# A nanobody against Cas2, one variant at a time

The surface this nanobody covers on Cas2, a CRISPR-associated protein from Bacillaceae, takes in the N-terminal tail, a helix with the strand that follows it, and a helix near the C-terminus.

Target sequence: MEKLKSYLISYDLIGPNRDYDSVTEKIKSYGTWARPLESVWIIKSDDSATTIRDNVFSVMDSNDKLIVTGLTGEAAWQNLSPKLSEWLKENL

Starting nanobody: QVQLVESGGALVQPGGSLRLSCAASGFTISDYSKRWYRQAPGKEREWVAGMNGLYDELSYEDSVKGRFTISRDDARNTVYLQMNSLKPEDTAVYYCNVQRGFSYWGQGTQVTVSS

This is the structural model for those sequences.
Amino acid sequence: MEKLKSYLISYDLIGPNRDYDSVTEKIKSYGTWARPLESVWIIKSDDSATTIRDNVFSVMDSNDKLIVTGLTGEAAWQNLSPKLSEWLKENL
Amino acid sequence: QVQLVESGGALVQPGGSLRLSCAASGFTISDYSKRWYRQAPGKEREWVAGMNGLYDELSYEDSVKGRFTISRDDARNTVYLQMNSLKPEDTAVYYCNVQRGFSYWGQGTQVTVSS
């Protein structure tokens, strides 16, 4: 049994392809994910931030912007659904 | 005692179908993310299919899309992988994984597709 790390993923698609579907499907392949905002995701993974970045960026244009950052668990939010709020309390 | 037990692995001919089961005991998996992985000899374990625990959304690796279906039965505390149109390349040990804050794995079940 291994405790998974929590990561925030956010992006701006700038290049001509703007392939939101490919980026979305890549992030969903992590299995344990939440999407609190349109371009903000939280995932659980034992991969490093560098590994996650490389995996997600592989379907992006070379001038797109991407950040992957670890989360310490302290968080606050407003106007998210009750179901998402419970998920955040349990997973962060 | 917390346990995941896969079953249903078998030897099948190409083009055949097989359904894998993963039964959980000692805890309820309805809110867990549910995932299937596979590992062929000499290769790294690879993700095959998943069901998100929050949204219940399904996702599949490209090579199995349209052929494999993940599903669940909450009354039996079980997740399934229906595998159709099997190919020799699908030969692997298949592992069930469920996760929320922690990750739990089953022991694996062997699927062999012989040409």

All structures and binding effects here are computed, and none has been tested at the bench. Residues are numbered sequentially along each chain, without an antibody numbering scheme. Substitutions are always in the binder, and each variant is compared with the current lead, initially the starting nanobody.

## 1. L54H

Q: True or false: L54H, in CDR2, is predicted to weaken binding.

A: True, predicted binding weakens. Neither design settles into a reliable pose, so the comparison is uncertain and contacts cannot explain it. Leu54 stays.

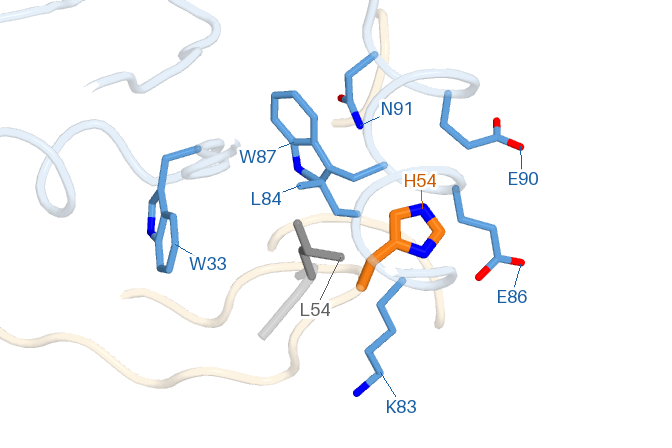
L54H near target Lys83, Leu84 and Trp87, with the old side chain gray, the new one orange and target residues blue. Here and below, any dashes link polar atoms that lie close in one sampled model; the discussion ignores those that don't recur across predictions.

## 2. R35L

Q: Is R35L, in CDR1, worth making?

A: Probably, yes: a large gain in binding is predicted. A well-defined pose emerges, with Leu35 resting against target Gly31. A compact, nonpolar side chain may suit this exposed backbone better than long, charged arginine. This becomes the current lead.

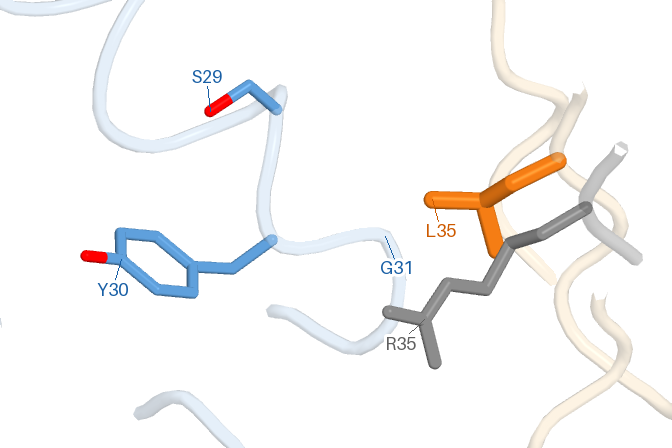
R35L beside target Ser29, Tyr30 and Gly31.

## 3. S33T+L54F+G101K

Q: True or false: S33T+L54F+G101K strengthens modeled binding.

A: False; it gets much weaker. In CDR1, Thr33 keeps serine's hydrogen bond to target Thr32 but loses the one to the Gly31 backbone. Phe54 still meets target Lys83, Leu84 and Trp87, but gives up Ala34 and a backbone hydrogen bond to Lys83. In CDR3, Lys101 retains the backbone pairing with target Leu4. The lost bonds may matter, though no substitution is isolated.

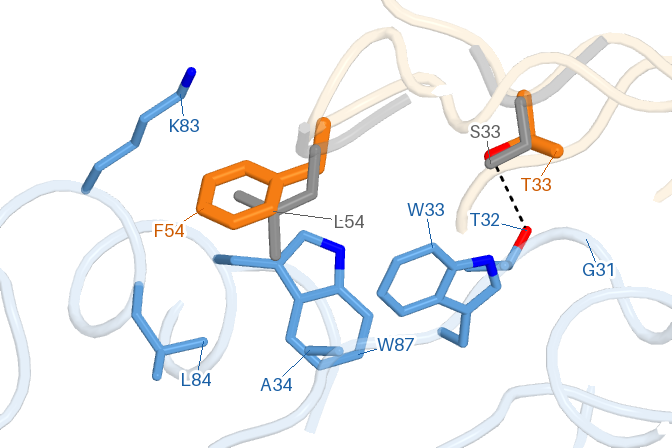
L54F and S33T with target Gly31, Thr32, Lys83 and Trp87.

## 4. N52L

Q: How does N52L, in CDR2, affect predicted affinity?

A: It decreases sharply, and the pose becomes uncertain. Asn52 lies against target Trp33 and hydrogen-bonds to the backbone of Gly31 and Trp33. Leucine's side chain cannot make those bonds, a likely reason for the loss.

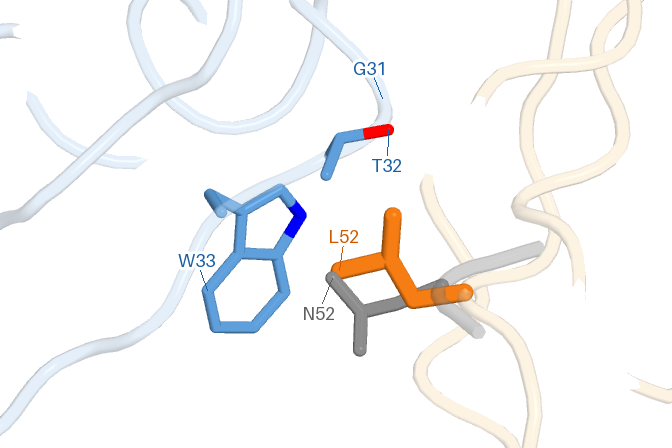
N52L laid onto the earlier design's pose, with target Gly31, Thr32 and Trp33.

## 5. N52S+S103R

Q: Does modeled binding drop with N52S+S103R?

A: Yes, steeply. Ser52 still touches target Trp33 but makes neither of asparagine's hydrogen bonds. In CDR3, Arg103 keeps the backbone pairing with target Glu2 and adds salt bridges to Glu2 and Asp46. These may not repay the loss at 52, or arginine may carry its own cost.

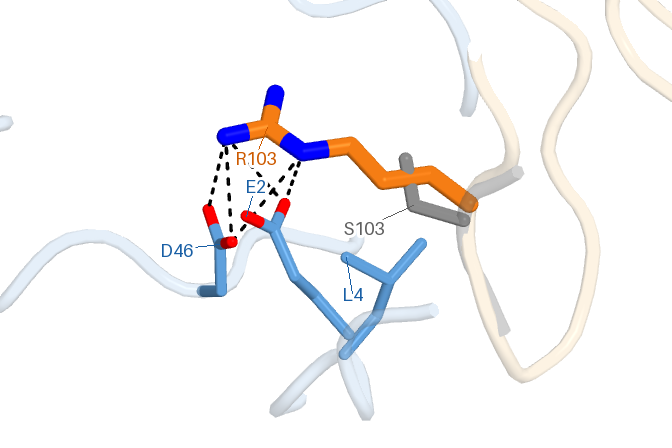
S103R with target Glu2, Leu4 and Asp46.

## 6. S103I

Q: True or false: S103I is expected to bind less tightly than the current lead.

A: True, much less tightly. Ile103 preserves serine's contacts with target Glu2 and Leu4 and adds packing on Glu2. Binder Phe102 loses touch with Glu2, while binder Gln99 gains contact with target Thr32. Crowding is possible, but these shifts do not explain so large a fall.

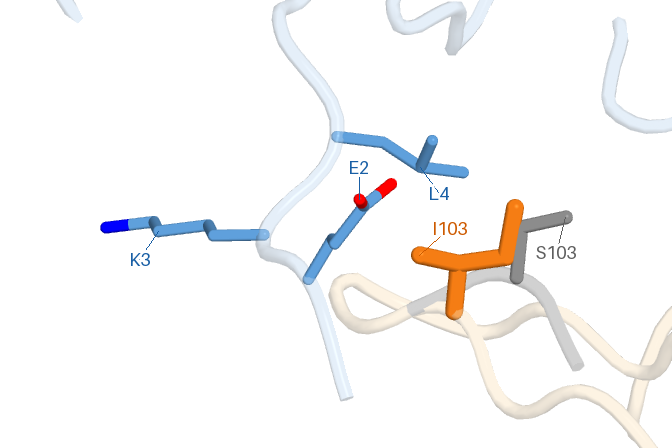
S103I beside target Glu2, Lys3 and Leu4.

## 7. L35Y+R100K

Q: True or false: L35Y+R100K makes a weaker binder in the model.

A: True, far weaker, with no dependable pose. In the current lead, Leu35 sits against target Gly31, and Arg100 of CDR3 forms a salt bridge with target Glu90. Lysine preserves that positive charge, so tyrosine's bulk is the likelier culprit, though this is unproven.

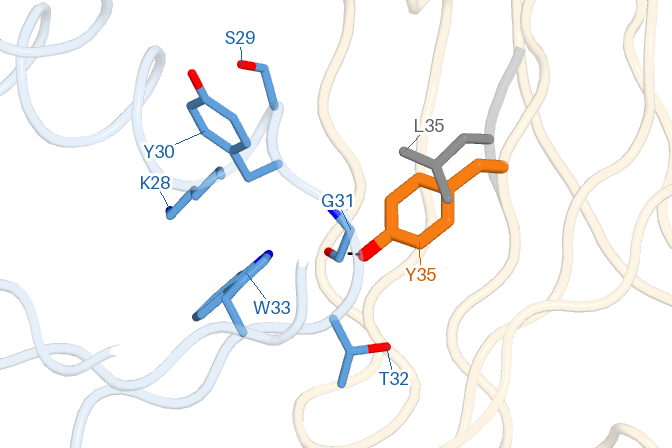
L35Y near target Ser29, Tyr30, Gly31 and Thr32.

## 8. Y55R

Q: Would Y55R, in CDR2, pay off?

A: Probably not; binding is predicted to fall a long way. Tyr55 covers target Trp33 and Ala34 and hydrogen-bonds to the backbone of target Arg35. Arg55 touches only target Lys83, and binder Leu54 loses its Ala34 contact and its bond to Lys83. This patch seems to prefer a ring to a flexible, charged chain.

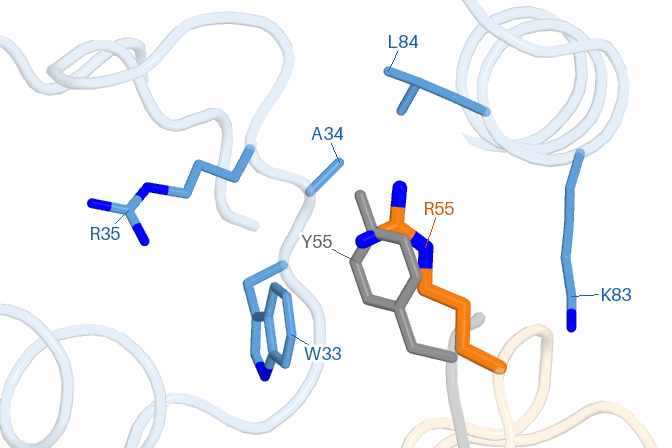
Y55R with target Trp33, Ala34, Arg35 and Lys83.

## 9. N52M+Y55Q+E57W

Q: True or false: N52M+Y55Q+E57W improves predicted binding.

A: False; it weakens greatly, and the model finds no convincing pose. CDR2 gives up Asn52's amide, Tyr55's ring and Glu57's salt bridge with target Lys28. All three residues touch target Trp33 in the current lead, and any of these losses could contribute.

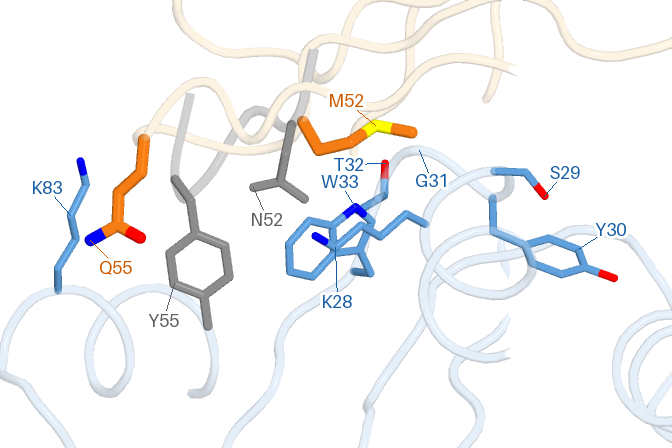
Y55Q and N52M laid onto the earlier design's pose, near target Lys28, Gly31 and Trp33.

## 10. S33N

Q: What does S33N do to computed affinity?

A: Nothing discernible. Asn33 keeps only the hydrogen bond to target Thr32, losing serine's packing and its bond to target Gly31. New contacts may compensate: binder Tyr37 hydrogen-bonds to the target's Ser29 backbone, and binder Asp56 forms a salt bridge with target Lys83. Ser33 stays.

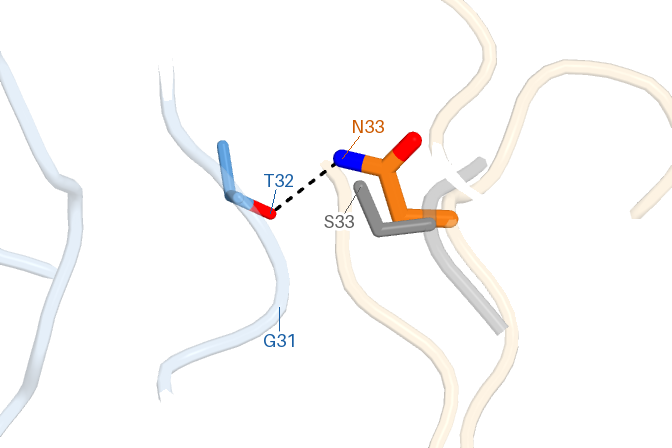
S33N beside target Gly31 and Thr32.

## 11. R100K+F102Y

Q: Does R100K+F102Y lower predicted binding?

A: No, it climbs. Lys100 maintains the salt bridge with target Glu90, and Tyr102, like phenylalanine, lies along target Met1, Glu2 and Lys3. A hydroxyl may suit that charged tail, but the unchanged contacts do not explain the gain or say which substitution provides it. Both enter the current lead.

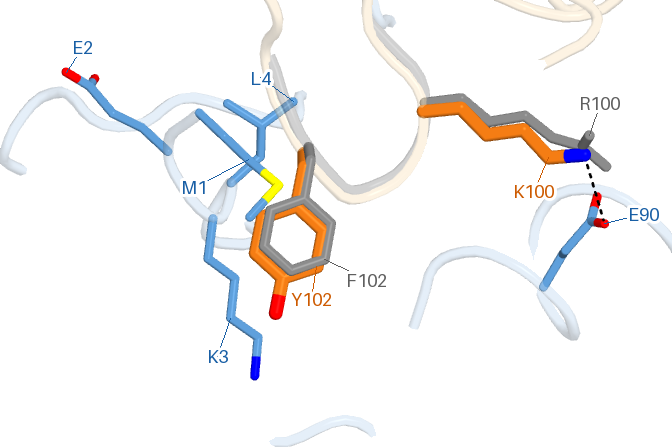
F102Y and R100K with target Met1, Glu2, Lys3 and Glu90.

## 12. L35R+G101L+Y102F

Q: True or false: L35R+G101L+Y102F binds less tightly than the current lead in the model.

A: True, by a wide margin. Arg35 adds packing and a backbone hydrogen bond at target Tyr30, Leu101 reaches target Asn91, and Phe102 keeps the tail contacts. However, binder Gln99 and Ser103 lose hydrogen bonds to the backbone of target Thr32 and Glu2, respectively. Variant 2 makes the returning arginine a suspect.

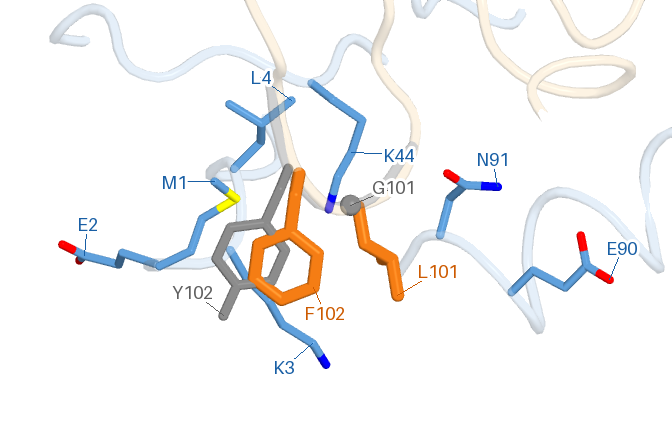
Y102F and G101L with target Met1, Glu2, Leu4 and Asn91.

## 13. L54D+S59Y

Q: True or false: L54D+S59Y is expected to weaken binding.

A: True, considerably. Asp54 gains a hydrogen bond to target Trp87, but stops packing on Ala34, Lys83 and Leu84 and brings negative charge close to Glu90. In CDR2, where Ser59 only grazes target Lys28, Tyr59 hydrogen-bonds to Lys28, Gly31 and Trp33. Binder Asn52 and Tyr55 lose their bonds to target Gly31 and Arg35. Repulsion and lost packing plausibly outweigh the gains.

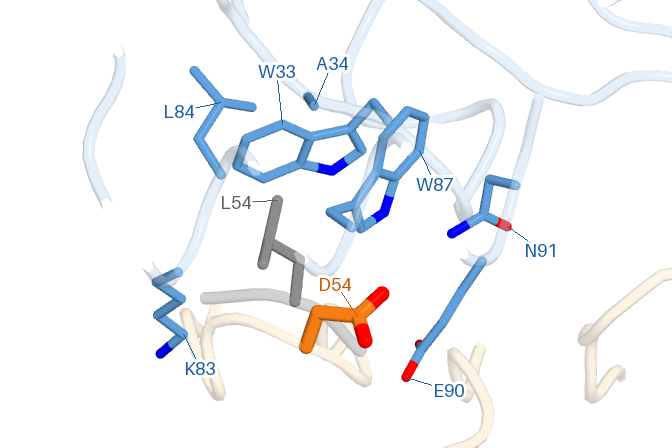
L54D near target Lys83, Leu84, Trp87 and Glu90.

## 14. L54H

Q: Is L54H worth making in the current lead?

A: Probably, yes: a gain is predicted. His54 trades leucine's contacts with target Ala34 and Leu84 for Glu86, stays against Lys83 and Trp87, and hydrogen-bonds to the Lys83 backbone. Binder Tyr55 gains target Lys83, although it and binder Asn52 each lose a hydrogen bond. A polar ring may suit this partly charged helix, a benefit perhaps unavailable in variant 1, which lacks a settled pose. His54 is carried forward.

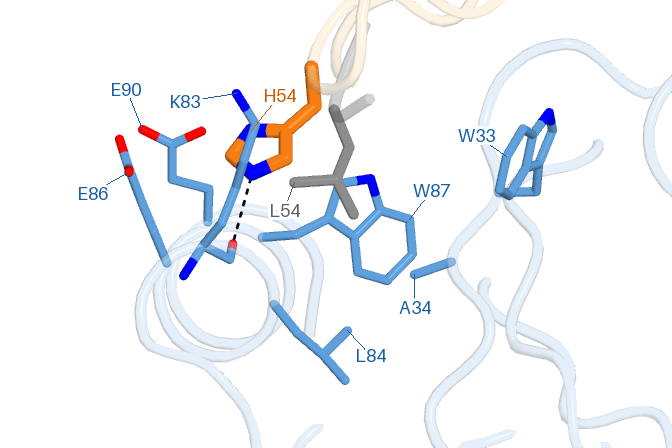
L54H with target Lys83, Glu86 and Trp87.

## 15. Y55R+G101A+Y102W

Q: True or false: Y55R+G101A+Y102W strengthens computed binding.

A: False; it becomes much weaker. Ala101 and Trp102 preserve the tail contacts, but Arg55 abandons target Trp33, Ala34 and Lys83 for Trp87. Binder Lys65 loses its salt bridge with target Glu25, and binder Asp31 comes near the like-charged target Glu90. Given variant 8, Arg55 probably contributes.

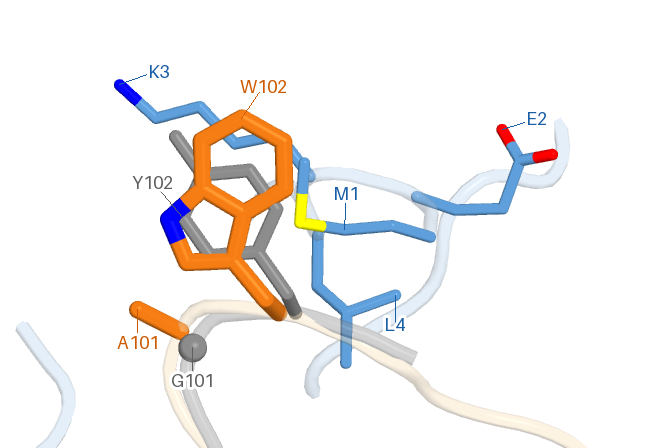
Y102W and G101A along target Met1, Glu2, Lys3 and Leu4.

## 16. D31G+Y55F+G101D

Q: What effect does D31G+Y55F+G101D have on predicted affinity?

A: It increases. Phe55 keeps tyrosine's contacts with target Trp33, Ala34 and Lys83 and adds Leu84 and Trp87. Binder position 31, in CDR1, has no lasting contact before or after, and Asp101 keeps the backbone pairing with target Leu4. Broader nonpolar packing is a plausible cause, though the credit cannot be divided. All three are kept.

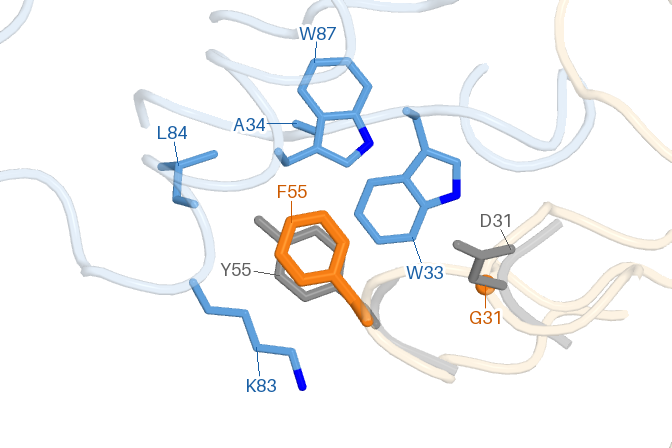
Y55F and D31G, shown with target Trp33, Ala34, Leu84 and Trp87.

## What Cas2 asks of a binder

Variant 16 is the best overall, with a confidently modeled interface and far better predicted binding than the start. It carries D31G+R35L+L54H+Y55F+R100K+G101D+F102Y.

Final nanobody: QVQLVESGGALVQPGGSLRLSCAASGFTISGYSKLWYRQAPGKEREWVAGMNGHFDELSYEDSVKGRFTISRDDARNTVYLQMNSLKPEDTAVYYCNVQKDYSYWGQGTQVTVSS

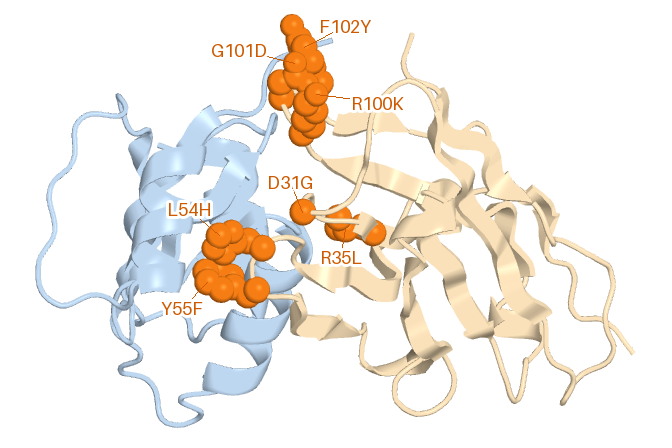
The final complex, with the target pale blue, the binder pale orange and side chains that differ from the start as orange spheres.

Along the target's Gly31–Trp33 stretch, the predictions favor compact, nonpolar leucine at binder position 35 and hydrogen-bonding side chains nearby: serine or asparagine at 33, asparagine at 52 and glutamine at 99. Toward the C-terminal helix they favor histidine at 54 and an aromatic ring at 55, which as phenylalanine spans target Trp33 and Trp87.

On the target's tail, the favored design pairs the backbone of binder residue 101 with Leu4 and lays binder Tyr102 along Met1–Lys3. Binder Glu57 and Lys65 form salt bridges with target Lys28 and Glu25, while framework Trp47 rests on target Glu25 and Ser29.

The predictions argue against arginine at binder positions 35 and 55, leucine at 52 and isoleucine at 103. Less certainly, since they appear only in combinations, they discourage tyrosine at 35 and a negative charge at 54.